# Fitting a minibinder to a helical face of VapC

A surface that mixes hydrophobic and charged side chains poses a double problem: a binder must cover the greasy groups while giving nearby charges acceptable neighbours. The target here, ribonuclease VapC from Sphingomonas, presented such a surface to a 90-residue minibinder. All structures and binding outcomes below were predicted by computer, and none was measured experimentally.

Target sequence: MLVVDASVVVKALTREVGTEAARALIFSADDILAPSLVTLEVAGALSKKVRYYGLPIDTALTAMGALPEFISEYVPTDTLIERSLRLSVHLSHAIQDCVYLALAIERNCILATSDLKFAGKVRAGGLGLHLVIPGEPL

Starting binder sequence: MSSKKRTQKEKDEMKLNKLAIFFKIRDPGKLELIKALKNGDYEKMVEVLKKYEDFPTYVLEFLKELLKRRAGDYSKAIEVIEELLEEKKQ

This is the structural model for those sequences.
């Protein structure tokens, strides 16, 4: 089981630095999990790529249609809020990112993230066993 | 609680589906590889592999192991047929 955040999903579904590392990690996992919030966050990231970085809208819409095809389970974000709040306070970090970590802890598995600032806070907070950055050894 | 786990065949299908997703968005010509593997069209598979020289290592390693398993399945079936043929000589 692997939890993915929007940073990893967007890398896997577009062409940018880290795409192949994100794809290799997603490919290796048996089950891909995410909070239901992931859909909005991926759409937000793809919207920015269309508006500012020349991504065609049809490519972004195709990527959005592909998302449910490889997510094995969407977990309702509302079921993760108490743990997410505790993590946000513990790590001194925005709760939106902590929702993904909360899911990984709840399911006793690993969060894949490309957010190095968040990853640093998670590791400094003693939770590094629940986190991997694509391209790192497992 | 039941601890039913996925079979190797189911895992292979999930991996083929992930590759189809990756190719569909950025490399649609590579989708012919997935189609060829599902149809057992190994001549087409070799053609596509030679056409695109930029397949990642994890893809090539997966394809190698998948084909080894299929070859092993054929070998096992042949062994059973040989045993049945030998029994008919009695």
């Amino acid at each position: 089981m692997l939890v993915v955040d929007a940073s990893v999903v967007v890398k896997a579904l577009t062409r940018e630095v880290g795409t192949e590392a994100a794809r290799a990690l997603i490919f290796s996992a048996d089950d891909i999990l995410a909070p239901s919030l992931v859909t909005l966050e991926v759409a937000g990231a793809l919207s920015k790529k269309v508006r500012y970085y020349g991504l065609p809208i049809d490519t972004a819409l195709t990527a959005m249609g592909a998302l449910p095809e490889f997510i094995s389970e969407y977990v309702p974000t509302d079921t993760l809020i108490e743990r997410s709040l505790r993590l946000s306070v513990h790590l001194s970090h925005a709760i939106q990112d902590c929702v993904y970590l909360a899911l990984a802890i709840e399911r006793n598995c690993i969060l894949a993230t490309s957010d190095l600032k968040f990853a640093g806070k998670v590791r400094a907070g003693g939770l590094g066993l629940h986190l991997v950055i694509p391209g790192e050894p497992l | 609680m039941s601890s039913k786990k996925r079979t190797q065949k189911e895992k292979d299908e999930m991996k083929l589906n992930k590759l189809a997703i990756f190719f569909k968005i950025r490399d649609p010509g590579k989708l012919e590889l997935i189609k060829a593997l599902k149809n057992g069209d190994y001549e087409k598979m070799v053609e596509v592999l030679k056409k695109y020289e930029d397949f990642p290592t994890y893809v090539l390693e997966f394809l190698k192991e998948l084909l080894k398993r299929r070859a092993g399945d054929y070998s096992k079936a042949i062994e059973v047929i040989e045993e049945l043929l030998e029994e008919k000589k009695q």

Binder helix 1 supplied most of the starting contacts. Its K15, K18 and L19 gathered around target F27, as did Y58 and F62 of helix 4. Binder I21, F22 and I25 lay against neighbouring target residues, while R6, K24 and D27 formed salt bridges with target D31, E69 and R15, respectively.

Each trial mutated the binder and was compared with the working design, the best one up to that point.

## The binder's aromatic side chains and their neighbours

Trial 1 made R6->K/F22->L/D27->V, and predicted affinity decreased sharply. Binder K6 kept the salt bridge to target D31, but V27 could not pair with target R15. The leucine at 22 stayed against target R23, lost the hydrogen bond to it, and exchanged target I26 for F70. Binder R26 also came close to target R23, a potentially repulsive pairing. Any of these changes could have contributed.

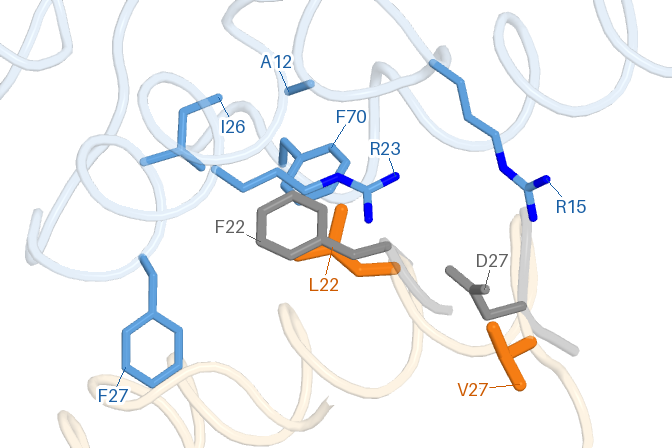
F22->L and D27->V near target R15, R23, I26 and F70, with old side chains gray, new ones orange and target residues blue. Dashes in these pictures mark polar contacts in a single prediction; the text follows the consensus of the predictions, so the two can differ.

In trial 2, M14->K/R26->K/Y58->E had a large negative predicted effect. Binder K14 gained a hydrogen bond to target S72, and K26 a salt bridge to target E20. The glutamate at 58 still touched target A24 and F27 but lost the tyrosine's packing on target R23. Putting a charge in place of a ring against this hydrophobic patch may have outweighed the polar gains.

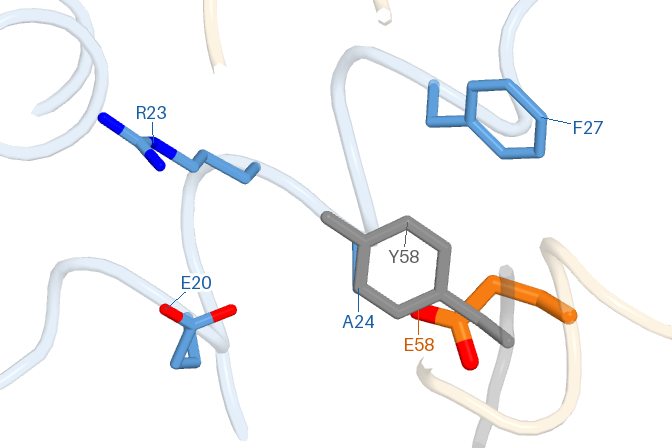
Y58->E beside target R23, A24 and F27.

Trial 3 tested F22->E alone, and predicted affinity fell steeply, leaving no reliable model of the complex. The phenylalanine had rested against target R23 and I26. Although glutamate can pair with arginine, this position apparently needed nonpolar surface more.

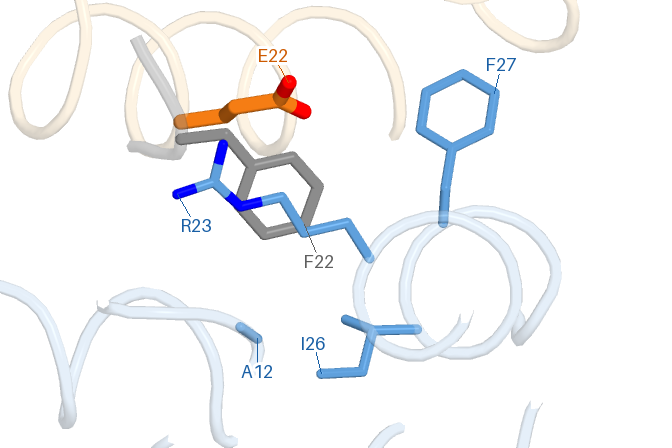
F22->E near target R23, I26 and F27.

The predicted effect of trial 4, D27->I/Y58->M/F62->A, was also strongly negative, and the binder could not be placed with confidence. The mutations removed the acid that paired with target R15 and both helix 4 rings covering target F27, so their separate costs remained unknown.

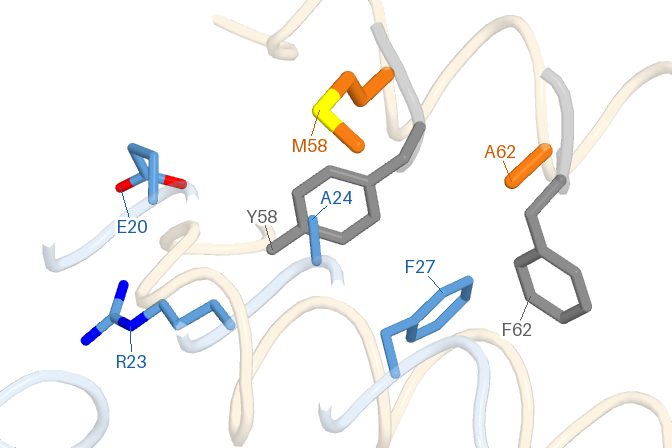
Y58->M and F62->A overlaid on the working design's pose, near target R23, A24 and F27.

## Packing along helices 1 and 4

Trial 5, L19->A/F22->L/K24->M, decreased predicted affinity. The small alanine at 19 only grazed target F27, and methionine at 24 gave up the salt bridge to target E69. Binder L22 reached target A12 but left I26, while binder I25 lost its packing on target L13 and A63. New contacts from binder F23 and R26 apparently did not compensate.

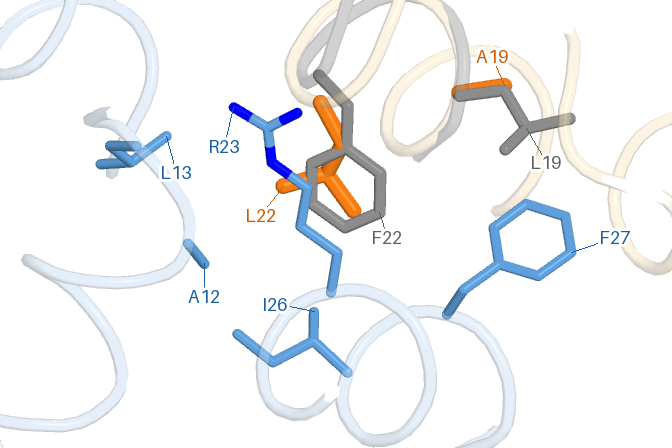
F22->L and L19->A near target A12, R23, I26 and F27.

Trial 6 introduced K18->R/I21->F/I25->S, with a negative predicted effect. Binder R18 extended the lysine's hydrogen bonding along the target backbone, and F21 packed on target L13, A66, L67 and F70. Serine at 25 replaced hydrophobic packing on target L13 and A63 with a hydrogen bond to that leucine's backbone. The lost packing may have mattered, but the otherwise richer contacts gave no clear explanation.

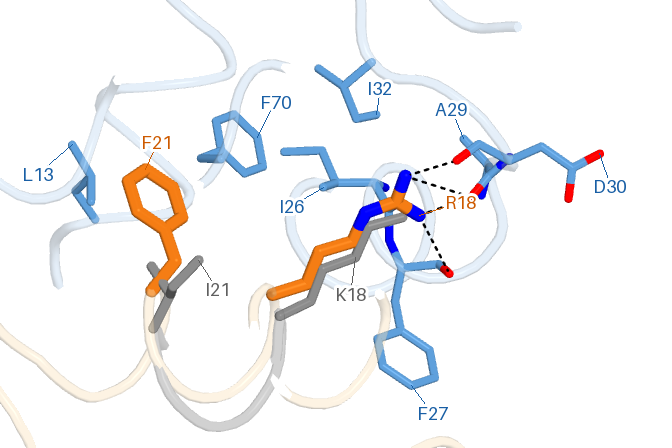
K18->R and I21->F among target L13, I26, F27, A29, D30 and F70.

With K15->W/K18->F/F22->D in trial 7, predicted affinity decreased greatly and no dependable pose emerged. Phenylalanine could not supply the hydrogen bonds that binder K18 had made to the backbone of target I26 and A29. The acid at 22 echoed trial 3, though the other mutations, including the bulky tryptophan beside target F27, could have shared responsibility.

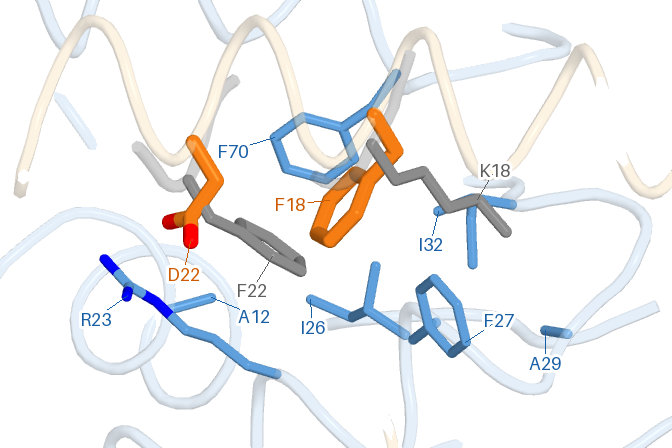
K18->F and F22->D superimposed on the working design's pose, near target R23, I26, F27 and A29.

Trial 8 made only F62->M, and the predicted effect was negative. Both side chains packed on target F27, so the contact itself survived. A flat, rigid ring probably fitted the target's ring better than a flexible methionine did.

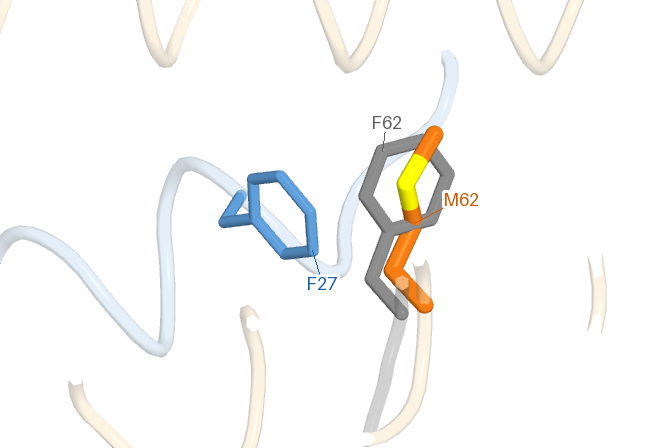
F62->M next to target F27.

## Charges and packing along helix 1

In trial 9, R26->D increased predicted affinity. The binder's arginine had lain against target R15, placing positive charges together, whereas the aspartate formed salt bridges with target R15 and R23. Binder F22 and I25 lost some contacts, but the better charge match apparently outweighed this. The variant became the working design.

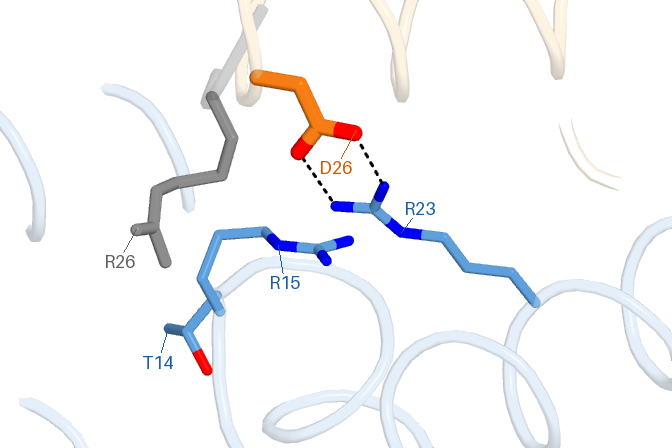
R26->D near target R15 and R23.

Trial 10 combined K4->Q/K18->E/L19->R and had a strongly negative predicted effect, with no trustworthy binding pose. Binder K4 had made no lasting target contact. More plausibly, glutamate at 18 could not donate hydrogen bonds to backbone carbonyls, and arginine at 19 brought charge to a hydrophobic contact with target F27.

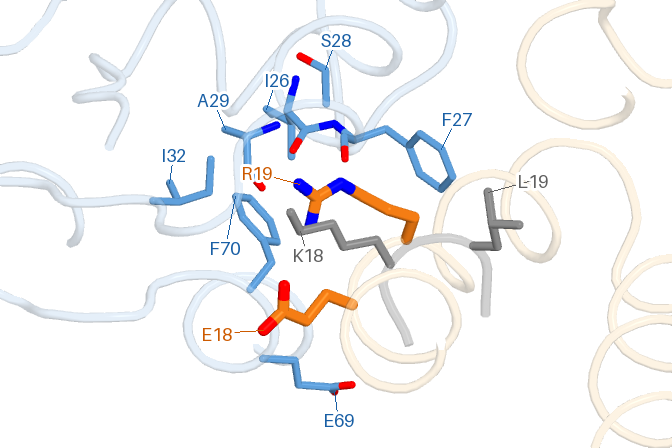
K18->E and L19->R laid over the working design's pose, near target I26, F27 and A29.

Predicted affinity increased with trial 11, K5->N/I25->L/Y74->P. Loop positions 5 and 74 made no persistent target contact before or after. Leucine at 25 kept target L13 and also reached A66, while binder M14 settled against target D30 and F22 regained target I26. The leucine's different branching may have improved the fit, although it was never tested alone. All three mutations joined R26->D in the working design.

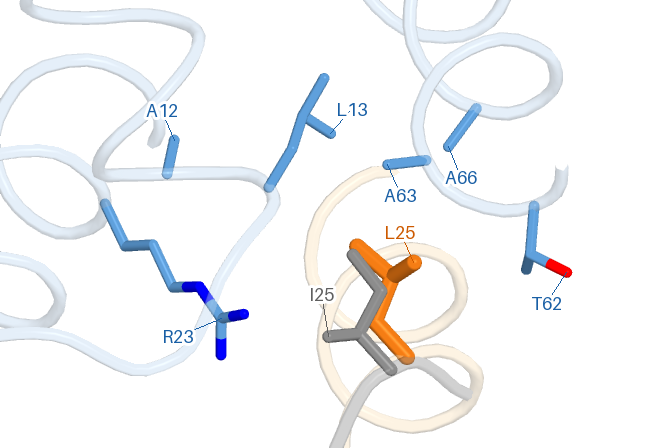
I25->L near target L13, A63 and A66.

## Around target I26 and F27

Trial 12, M1->F/K18->M/Y58->E, brought a large decrease in predicted affinity. Position 1 stayed clear of the target. Binder M18 packed on target I26, F27 and F70 but lost the lysine's backbone hydrogen bonds, and E58 again lacked the contact with target R23. The packing gained in trial 11 disappeared as well.

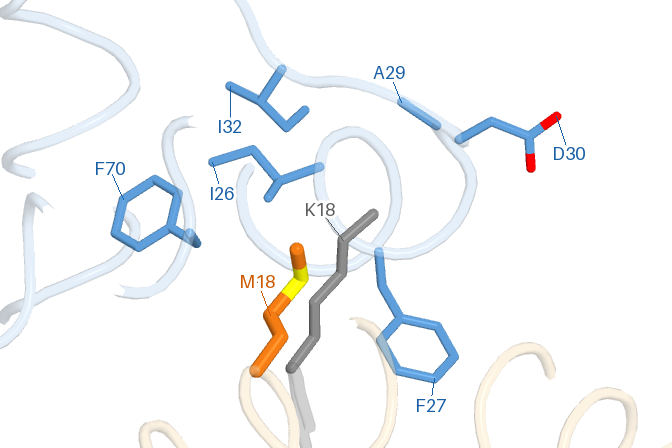
K18->M near target I26, F27, A29 and F70.

Trial 13 changed position 18 alone, with K18->Y, and predicted affinity decreased. Like methionine, tyrosine packed on target I26, F27 and F70 without hydrogen bonding to the backbone. Binder F22 also lost target I26, and binder P56 lost its contact with target E20. Extra hydrophobic surface thus seemed a poor substitute for the lysine's charged tip.

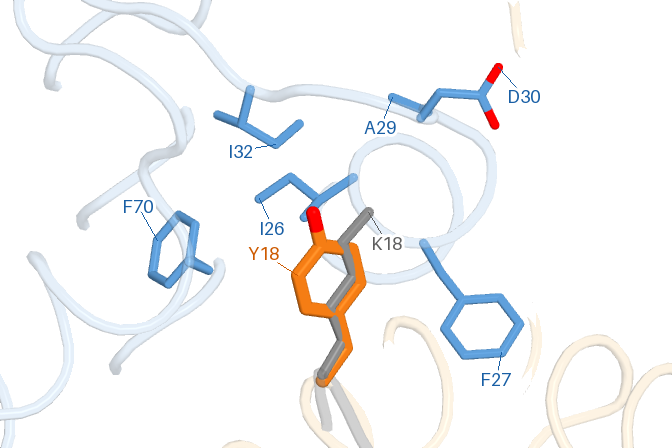
K18->Y beside target I26, F27, A29 and F70.

For trial 14, I21->M/F22->L/Y58->V, the predicted effect was large and negative. Binder M21 preserved the contacts with target E69 and F70, but L22 lost target I26 and V58 no longer reached target R23. Binder D26 also lost its salt bridge to that arginine. Shrinking both aromatic side chains may have loosened the packing around it.

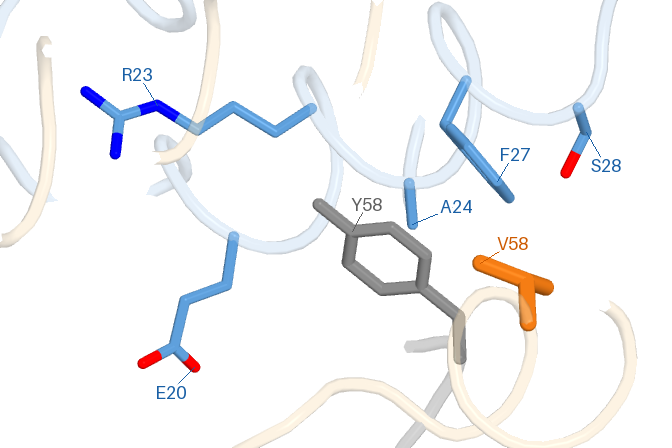
Y58->V near target R23, A24 and F27.

## Beside the target's arginines

Trial 15 made L19->S/L25->V/D26->K, and predicted affinity dropped sharply. Binder S19 hardly reached target F27, and the shorter V25 lost target A66. Binder K26 paired with target E20 but gave up the bridges to target R15 and R23 and put a positive charge near the latter. Thinner packing and repulsion probably both contributed.

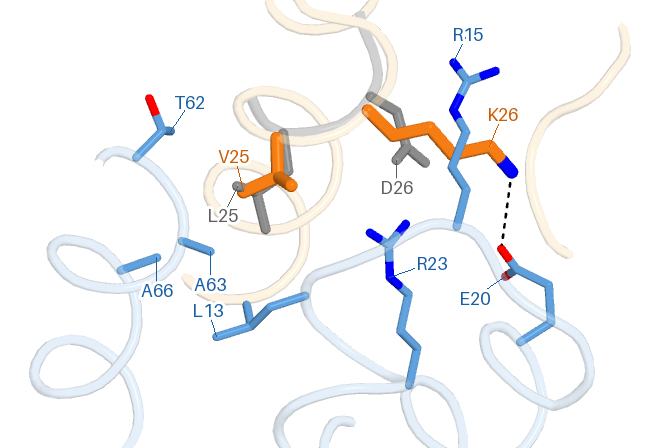
L25->V and D26->K near target L13, R15, E20, R23 and A66.

In trial 16, D26->S left predicted affinity essentially unchanged. Serine replaced the salt bridges with a hydrogen bond to target R23 and a backbone hydrogen bond to target R15. This suggested that the gain in trial 9 owed more to removing the binder's arginine than to adding a negative charge. The working design kept D26.

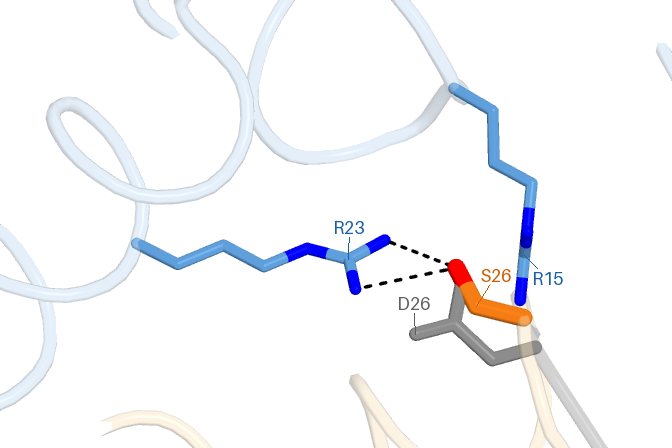
D26->S beside target R15 and R23.

## The assembled interface

The best design overall came from trial 11 and carried K5->N/I25->L/R26->D/Y74->P. Its predicted affinity was far higher than that of the starting binder, and its interface was modelled with confidence.

Final binder sequence: MSSKNRTQKEKDEMKLNKLAIFFKLDDPGKLELIKALKNGDYEKMVEVLKKYEDFPTYVLEFLKELLKRRAGDPSKAIEVIEELLEEKKQ

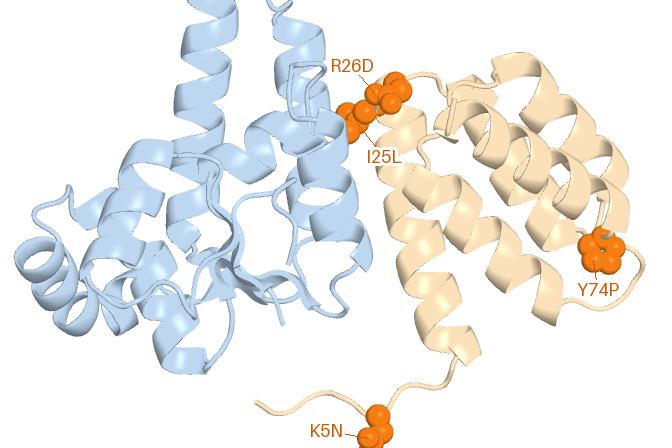
The final complex, with the target pale blue, the binder pale orange and the side chains that differ from the start as orange spheres.

The predictions favored a binder that surrounded target F27 and covered the adjoining R23 and I26 with large, mostly aromatic side chains. Single mutations supported phenylalanine over glutamate at binder position 22 and over methionine at 62. The case for binder Y58, L19 and L25, the last against target L13 and A66, rested on combined mutations. Binder I21 extended the packing to target E69 and F70.

Among polar positions, the predictions favored lysine at binder 18, hydrogen bonded to the backbone of target I26 and A29, and a short acidic or neutral polar residue at binder 26, beside target R15 and R23. They argued against a positive charge at 26, acids at 18, 22 or 58, and smaller side chains in the hydrophobic centre of the interface.